# Reading an Interface: A Nanobody Against a Flavodoxin-Like Domain

The target is a flavodoxin-like domain-containing protein from a Bacillota bacterium, and the sequence shown may be only one domain of it. The binder is a nanobody of 116 residues. Both chains are numbered sequentially from their first residue, so the nanobody positions do not follow an antibody numbering scheme.

Target sequence: MRALILYSSTGKLDELVKGLESGLRSVGYDVQLMEAAAALSTPAVSAGRYDLICVGSPAEGLFGGSIAADVNAAIKHFSRLQGRPCAAFVKARLIGSSRSLRTLMEAMESQGAWVQDFAAVGTPADAYRLGRRLQSVQQL

Starting nanobody: QVQLVESGGGLVQPRGSLRLSCAASGFTSDIAMMSWYRQAPGKEREMVSTILIFLGRTNYSDSVKGRFTISRDNAKNTVYLHMNSLKPEDTAVYYCNAKTLYGNPWGQGTQVTVSS

Predicted complex (target, then binder):
């Protein structure tokens, strides 16, 4: 099974993304990492090559509720998200993680993605647990 | 913490209908997603349907799309699975799952048997 981790080039997500990658690999995924900037600079990117797409953003906004603009644009840039199994994660913060997760899931689902799991992750260990939990994702 | 109790399973004829219920109690305001899963004998548990509580957005596996409908009664903290045009291959234990930021509890399951 092939998984993509698409994540904001902002918000210092690298350690969390490595934790998530480790969790996904531990349950049998082959994992590709893609920063939102790289996705946006590629003329054609397709979700169709992946059995799972994990999308990650920092939680932005005064009280949360926003996601990073680069990942929001990257979601819209991908083709063949319709019905694609997905998971959403945000870098945890004290206030607004829930609101930003809602915004991220809404952005993904507006493109037809099937969000099947989510987390606010504060540490690589939190992200690792999400990755392991994604073993049970329903394939189309 | 959240507790889930499924009900509404039973024996039904092919092409029949059944409504499953999943009643949530406890810290129900923490629930962001409710899901139905099923497990047939000798098979792995599979997701059947999801509802994102804050959007009301529903999704279905291809095997049940067009036949099953997930819905929610906000006032009762209850999610339903309306199953129509039932087939013998829908025979399984049906489980409810809630996803929160603090835990993802499961119900005990309810048996659905579609006799041929």
């Amino acid at each position: 099974m092939r998984a993509l981790i698409l994540y904001s080039s902002t918000g210092k997500l690298d350690e969390l993304v490595k934790g998530l990658e480790s969790g996904l690999r531990s349950v049998g995924y082959d994992v590709q990492l893609m920063e939102a900037a790289a996705a946006l600079s590629t003329p054609a990117v397709s979700a169709g090559r992946y059995d799972l797409i994990c999308v990650g953003s920092p939680a932005e906004g005064l009280f949360g509720g926003s996601i990073a603009a680069d990942v929001n644009a990257a979601i819209k840039h991908f083709s063949r998200l319709q019905g694609r199994p997905c998971a959403a994660f945000v870098k945890a913060r004290l206030i607004g993680s829930s609101r930003s997760l809602r915004t991220l899931m809404e952005a993904m689902e507006s493109q037809g993605a099937w969000v099947q799991d989510f987390a606010a992750v504060g540490t690589p260990a939190d992200a690792y647990r999400l990755g392991r939990r994604l073993q049970s994702v329903q394939q189309l | 913490q959240v507790q889930l109790v499924e009900s509404g399973g039973g024996l039904v004829q092919p092409r029949g209908s059944l409504r499953l219920s999943c009643a949530a109690s406890g810290f129900t305001s923490d629930i962001a997603m409710m899901s139905w899963y099923r497990q047939a004998p000798g098979k792995e548990r599979e997701m059947v349907s999801t509802i994102l509580i804050f959007l009301g957005r529903t999704n279905y596996s291809d095997s049940v799309k067009g036949r099953f409908t997930i819905s929610r009664d906000n006032a009762k903290n209850t999610v339903y699975l309306h199953m129509n045009s039932l087939k013998p291959e829908d025979t399984a234990v049906y489980y409810c799952n809630a996803k929160t930021l603090y835990g993802n509890p499961w119900g005990q399951g309810t048996q659905v048997t579609v006799s041929s």

The site combines three kinds of surface. Helical residues S98, L101, R102, M105, E106 and E109 supply a mix of greasy and charged side chains, with R133 also in a helix. Strand residues D117, F118 and A120 form a second patch, and the loop residues A113, W114, V115 and Q116 complete it.

The starting nanobody meets this surface with all three of its variable loops (CDRs) and some framework. In CDR1, A32 and M33 lie against the target's F118, and M33 also reaches V115 and Q116. In CDR2, T50 hydrogen-bonds to W114, F54 covers R102 and M105, and R57 forms a salt bridge with E109. In CDR3, K99 contacts D117 and F118, while the binder's L101 sits on S98 and F118. Framework residue M47 touches W114, Q116 and Q138.

Everything that follows, poses and rankings alike, comes from computational prediction; nothing here has been measured in a laboratory. Each trial is compared with the incumbent, the best-ranked design so far, which at the outset is the starting nanobody.

## Trial 1: G56→D

This substitution is in CDR2, between the contact residues L55 and R57. G56 itself has no steady contact with the target.

The variant ranks far better than the starting design and becomes the incumbent. D56 makes no steady target contact either. Nearby, the binder's L52 now packs on the target's M105, while M47 loses its contact with Q138. Glycine is unusually flexible, so a steadier loop may be part of the answer, but the contacts alone do not explain so large a gain.

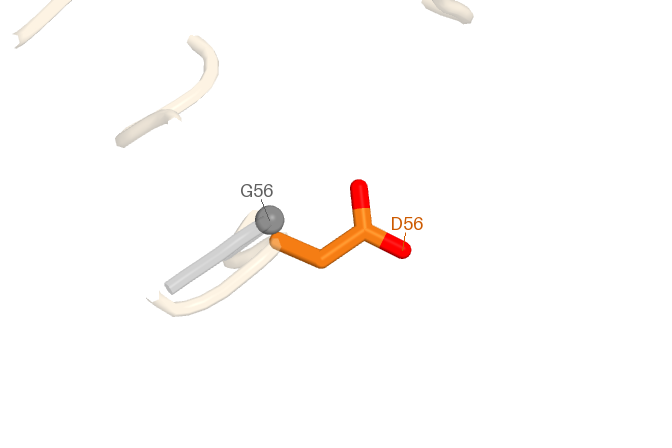
Close-up of G56→D, with the old side chain in gray and the new one in orange; target residues would be blue, but none is close enough to be drawn. The close-ups each come from a single predicted structure, whose polar contacts are dashed; some don't hold up in repeat predictions, and the text doesn't count them.

## Trial 2: T50→L + L55→Q

Both positions are in CDR2. T50 hydrogen-bonds to the target's W114 and packs against it, while L55 rests on E106 and E109.

The pair ranks far worse, and the incumbent stays. The model does not place this variant reliably, so its new contacts cannot be read. Leucine has no hydroxyl and cannot replace threonine's side-chain hydrogen bond, which may contribute. Because the substitutions were made together, the share owed to L55→Q is unknown.

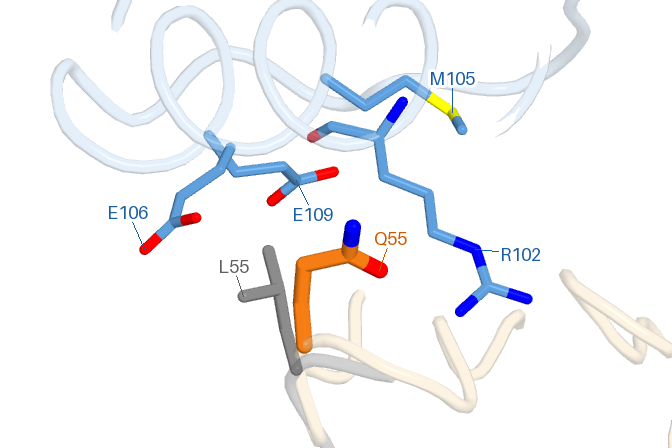
Close-up of L55→Q, laid onto the earlier design's pose, with the target's R102, M105, E106 and E109.

## Trial 3: L52→M

L52, also in CDR2, packs on the target's M105 and E109. The substitution exchanges one flexible, greasy side chain for another.

The two designs rank about level, so the incumbent is kept. M52 holds on to M105 but trades E109 for V115, and the binder's M33 gives up its own contact with V115. Similar size and greasiness probably explain why so little changes.

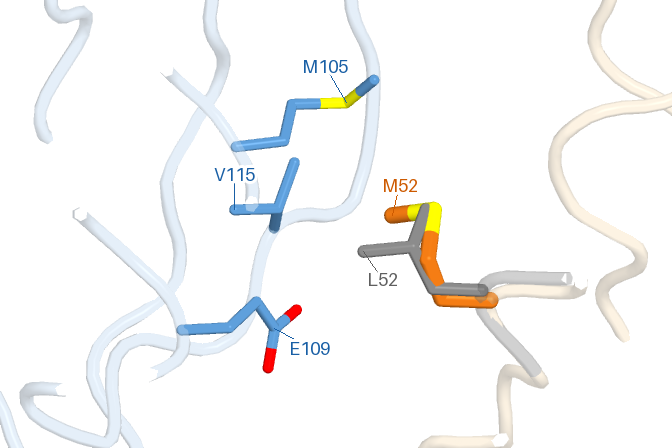
Close-up of L52→M, with the target's M105, E109 and V115.

## Trial 4: A32→Y + G103→R

A32 is in CDR1, where its small side chain touches only the target's F118. G103 is in CDR3 and has no steady target contact.

This pair ranks better and is carried forward as the new incumbent. Y32 still packs on F118, and it now also covers R102 and M105 and hydrogen-bonds to R102. R103 makes no steady contact, and the binder's L101 loses its hold on F118. Tyrosine's larger aromatic surface and its polar hydroxyl plausibly account for the new contacts, though the trial cannot separate its effect from that of R103.

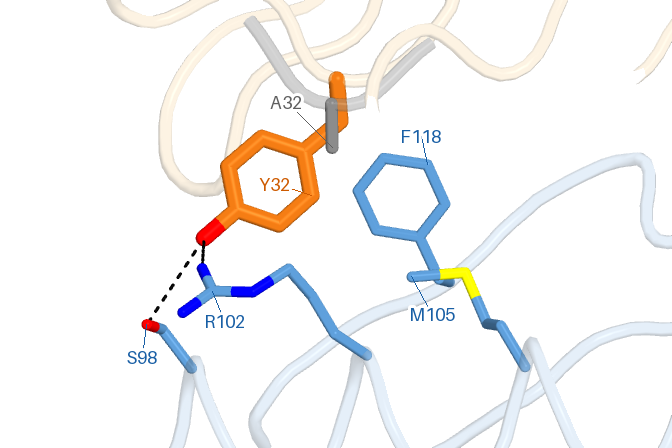
Close-up of A32→Y, with the target's S98, R102, M105 and F118.

## Trial 5: S29→F + Y102→G

S29 is in CDR1 and Y102 in CDR3. Neither has a steady contact with the target.

The double substitution ranks better again and replaces the incumbent. F29 and G102 still do not touch the target steadily, but the binder's L101 packs on F118 once more. An indirect effect on loop shape is possible, since glycine gives CDR3 more freedom. Neither substitution can be credited alone.

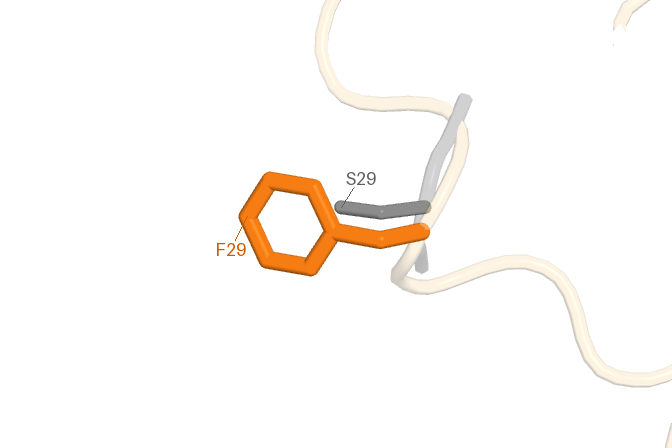
Close-up of S29→F, with no target residue close enough to be drawn.

## Trial 6: M33→Q

M33 is in CDR1, beside the now larger Y32. In the incumbent it packs on the target's Q116 and F118.

With glutamine here the design ranks far worse, and the incumbent is unchanged. The predicted placement is too uncertain to assign Q33 any contacts. Glutamine is similar in length to methionine but polar, so it is probably a poorer partner for the greasy ring of F118.

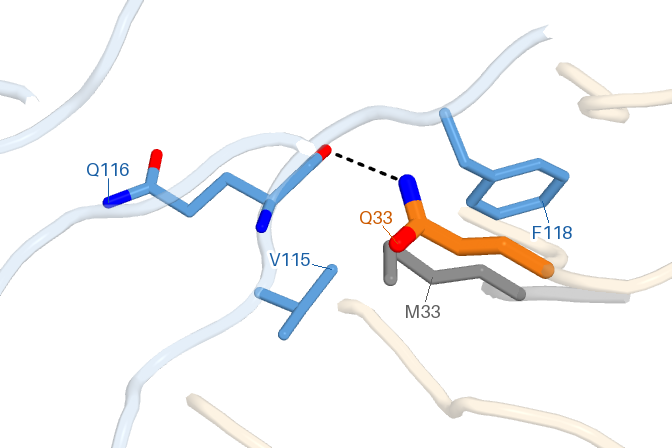
Close-up of M33→Q, with the target's V115, Q116 and F118.

## Trial 7: Y32→H + F54→Y

These two aromatic residues share a stretch of the target's helix. Y32 in CDR1 hydrogen-bonds to R102 and packs on R102, M105 and F118; F54 in CDR2 packs on R102 and M105.

The result is a far worse ranking, so neither substitution is kept. H32 hydrogen-bonds to S98 and still packs on F118, but it no longer touches R102 or M105. Y54 keeps R102 and loses M105, while M33 gains V115. Both new side chains are more polar than greasy M105 would favor, which may be why it loses two partners at once. The trial does not show which substitution matters more.

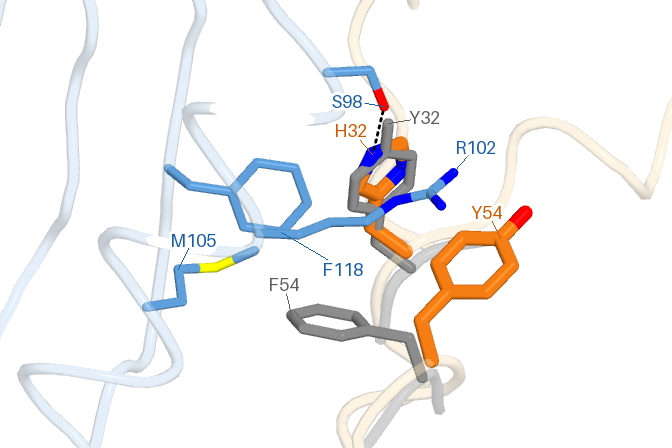
Close-up of Y32→H and F54→Y, with the target's S98, R102, M105 and F118.

## Trial 8: T50→V + T100→M

T50 again supplies the hydrogen bond and packing to the target's W114. T100, in CDR3, only grazes F118.

This variant drops far below the incumbent, which remains in place. No dependable pose emerges, so contacts for V50 and M100 cannot be described. Valine is close to threonine in size but lacks the hydroxyl, which points to the lost hydrogen bond as a likely factor. T100→M could also contribute.

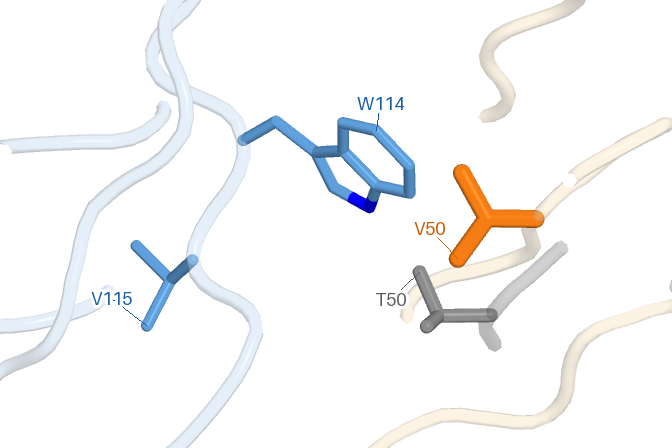
Close-up of T50→V, with the target's W114 and V115.

## Trial 9: T50→L + F54→D

Here two CDR2 contacts change together: T50, bonded to the target's W114, and F54, packed on R102 and M105.

The pair ranks far worse, and the incumbent carries on. Once more the model cannot settle on a pose. L50 cannot make threonine's side-chain hydrogen bond, and D54 replaces a greasy ring with a small charged group, so either change could be costly. Their separate effects remain open.

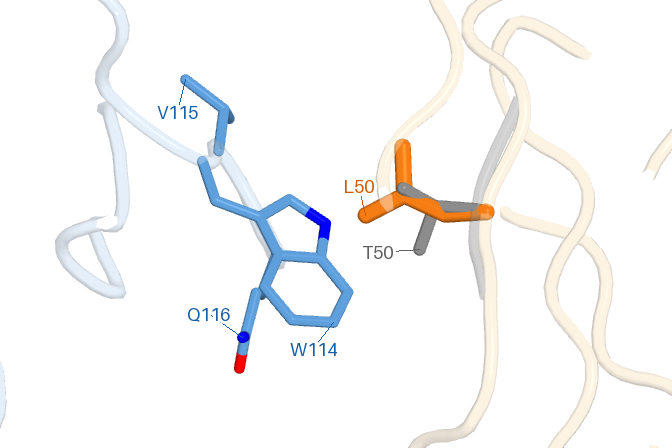
Close-up of T50→L, laid onto the earlier design's pose, with the target's W114, V115 and Q116.

## Trial 10: N59→D + K99→L

N59, in CDR2, hydrogen-bonds to the target's E109 and packs on W114. K99, in CDR3, packs on D117 and F118.

Together these substitutions rank far worse, leaving the incumbent as it was. The binding pose is no longer predicted with confidence. Charge offers a plausible reason: D59 would bring a negative group towards negative E109, and L99 removes a positive one from beside negative D117. The trial does not divide the loss between them.

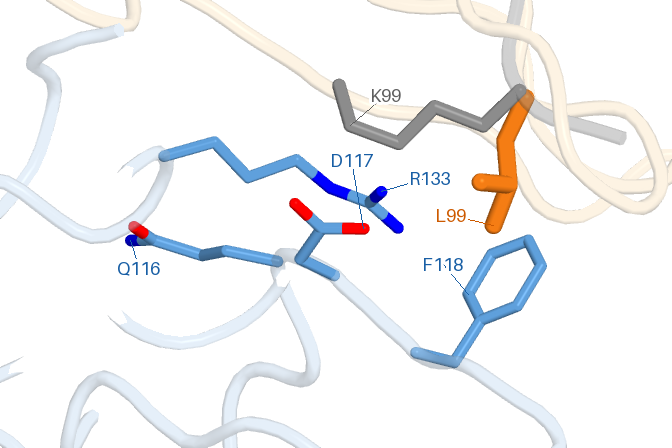
Close-up of K99→L, laid onto the earlier design's pose, with the target's Q116, D117, F118 and R133.

## Trial 11: F54→D

F54 is now tested alone, with its packing on the target's R102 and M105 at stake.

The design ranks far worse and is set aside. D54 does form a salt bridge with R102, yet contacts around it disappear: Y32 and L52 both let go of M105, and R57 no longer packs on E109. The new charge pair apparently does not make up for the lost greasy surface.

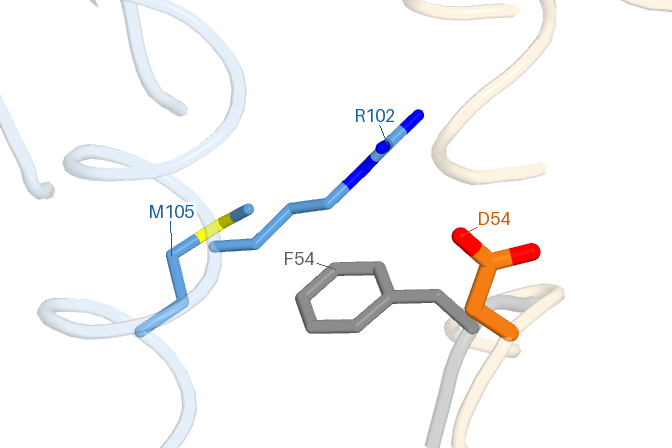
Close-up of F54→D, with the target's R102 and M105.

## Trial 12: L52→N

L52 packs on the target's M105 and E109, and this time the replacement is polar.

Asparagine ranks far worse here, so L52 stays in the incumbent. N52 makes only marginal contact with M105. Y32 also loses M105, and the salt bridge between R57 and E109 is gone. Asparagine is shorter and more polar than leucine or methionine, which probably leaves M105 poorly covered.

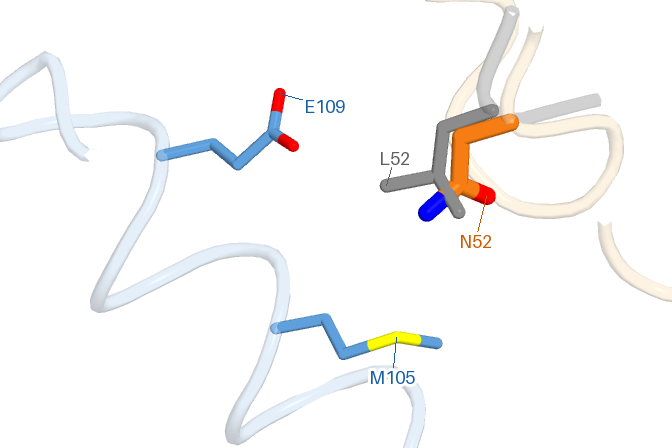
Close-up of L52→N, with the target's M105 and E109.

## Trial 13: K99→S

K99 is changed by itself, putting its contacts with the target's D117 and F118 to the test.

Serine at this position ranks far worse, and the incumbent holds. Its pose is too uncertain for any contact to be named. Serine is short and uncharged, so it probably cannot match lysine's reach or its attraction to negative D117.

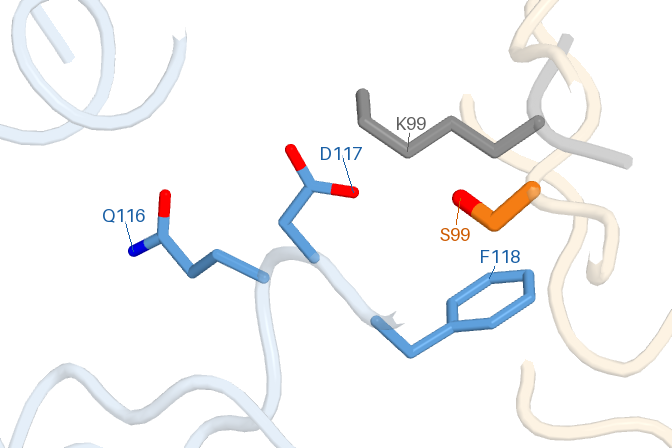
Close-up of K99→S, with the target's Q116, D117 and F118.

## Trial 14: T50→I

This trial isolates T50, which hydrogen-bonds to the target's W114 and packs on it.

Isoleucine ranks far worse, and T50 is retained. I50 still packs on W114 and adds Q116, but the hydrogen bond to W114 is lost. N59 also loses its hydrogen bond to E109, and S61 its packing on W114, while M47 gains a hydrogen bond from its backbone to Q138. Greasy contact evidently persists, so the missing hydroxyl is the likelier problem.

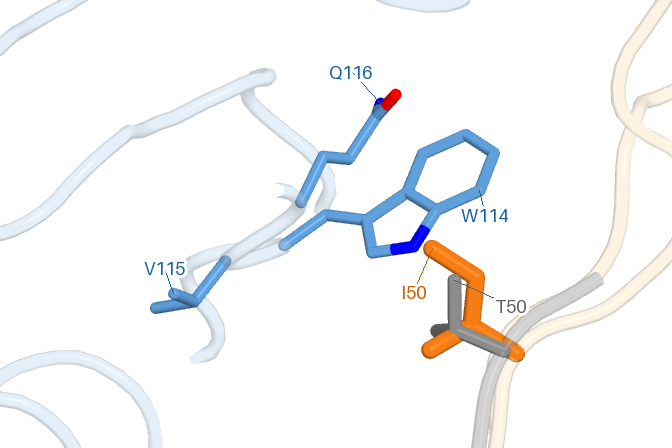
Close-up of T50→I, with the target's W114, V115 and Q116.

## Trial 15: F54→Y

Tyrosine keeps the aromatic ring of F54, which packs on the target's R102 and M105, and adds a hydroxyl.

Even so, the variant ranks far worse, and the incumbent is not replaced. Y54 retains both packing contacts and gains a hydrogen bond to the backbone of R102. The visible cost is that L52 no longer packs on M105. The added polar group may fit this greasy patch poorly, but the contacts do not fully explain so large a drop.

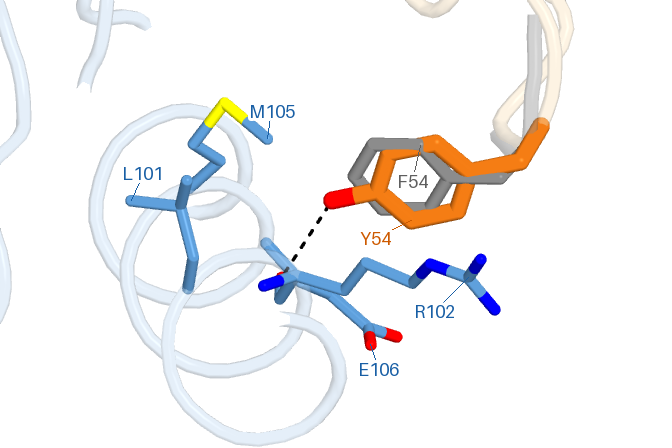
Close-up of F54→Y, with the target's L101, R102, M105 and E106.

## Trial 16: F54→L + L101→M

F54 packs on the target's R102 and M105. The binder's L101, in CDR3, packs on S98 and F118.

The combination ranks far worse, so the incumbent remains. L54 makes only marginal contact with R102 and M105, and Y32 loses M105. M101 keeps S98 and picks up the target's own L101 and A120, but gives up F118; M33 gains V115. Leucine lacks the broad, flat ring of phenylalanine, which may explain the weaker cover over the helix. The part played by L101→M is unresolved.

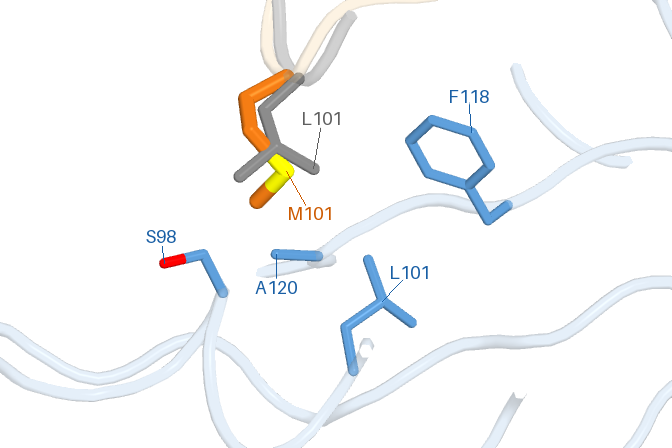
Close-up of the binder's L101→M, with the target's S98, L101, F118 and A120.

## Trial 17: Y32→A + F54→L

Both aromatic side chains over the target's R102 and M105 are removed here. Y32 also gives up its place on F118 and its hydrogen bond to R102.

This design ranks far worse and is not carried forward. A32 just grazes F118, L54 packs only on R102, and the whole pose shifts. I31 gains S98, L52 gains F118, and K99 hydrogen-bonds to the backbone of Q116; in exchange, M33 loses F118, and M47 loses both W114 and Q116. Losing two rings probably weakens the grip on the helix, though the trial cannot rank their importance.

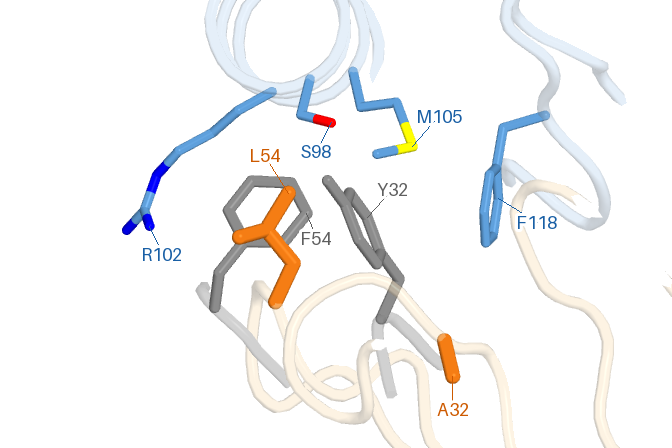
Close-up of Y32→A and F54→L, with the target's S98, R102, M105 and F118.

## Trial 18: L52→F + L55→I

L52 packs on the target's M105 and E109, and L55 on E106 and E109. Both replacements are greasy, but their shapes differ.

The pair ranks far worse, and the incumbent stands. The model gives no trustworthy placement for F52 or I55. Phenylalanine is bulkier than leucine, so crowding is possible, but without a reliable pose the cause and the guilty position both remain unclear.

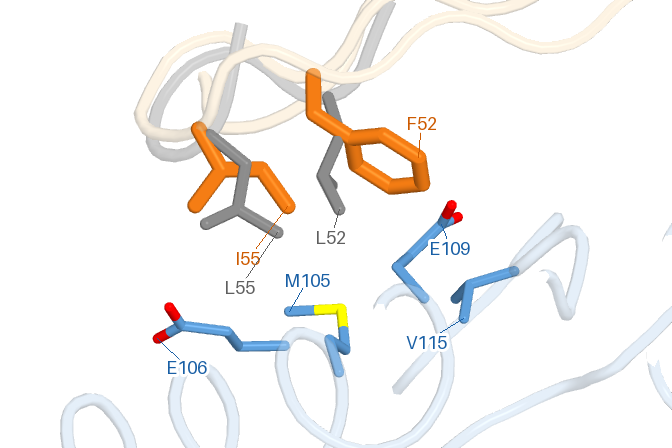
Close-up of L52→F and L55→I, laid onto the earlier design's pose, with the target's M105, E106, E109 and V115.

## The best-ranked design

The design from Trial 5 finishes as the overall best, and it ranks far better than the starting nanobody. It carries S29→F, A32→Y, G56→D, Y102→G and G103→R.

Final nanobody: QVQLVESGGGLVQPRGSLRLSCAASGFTFDIYMMSWYRQAPGKEREMVSTILIFLDRTNYSDSVKGRFTISRDNAKNTVYLHMNSLKPEDTAVYYCNAKTLGRNPWGQGTQVTVSS

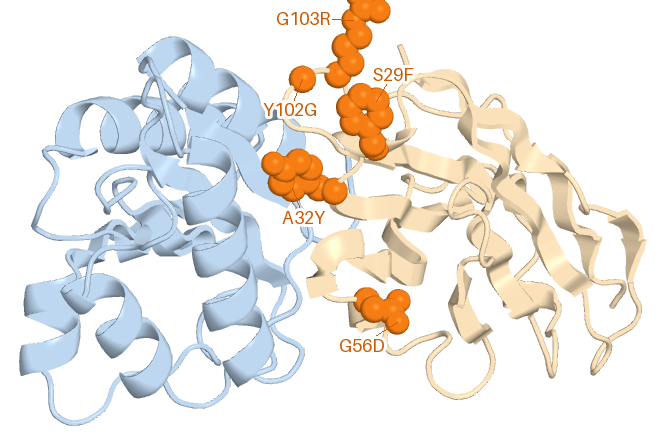
The whole final complex, with the target in pale blue, the binder in pale orange and the side chains that differ from the start shown as orange spheres.

## What this target wants from a binder

The predictions favor greasy, well-fitted cover over the target's M105. Phenylalanine is the best choice tried at position 54: tyrosine and aspartate each fail alone, and leucine fails only in combinations. Position 52 accepts leucine or methionine but not asparagine, while phenylalanine there is clouded by its partner, L55→I. Tyrosine at 32 looks useful for reaching R102, M105 and F118 together, although it was never tested alone.

Around W114, they favor threonine at 50, which combines packing with a hydrogen bond. Isoleucine fails alone, and leucine and valine appear only in failing pairs. Near F118, methionine at 33 is preferred to glutamine. Lysine at 99 suits the neighborhood of D117 and F118; serine fails alone, and leucine fails alongside N59→D.

The acidic residues E106 and E109 call for care with charge. R57 pairs with E109 in the final model, and N59 hydrogen-bonds to it; R57 was never varied, and N59 only as part of a pair. Leucine at 55 and at the binder's 101 also remains in the best design, but neither position was tested in isolation.

Finally, residues away from the interface can matter. G56→D brings a large predicted gain without touching the target, whereas the contributions of positions 29, 102 and 103 remain tied to their partners. The safest course the predictions suggest is to keep the central contacts at 33, 50, 52, 54 and 99, avoid trading greasy cover for a single new polar contact, and explore the supporting loop positions around them.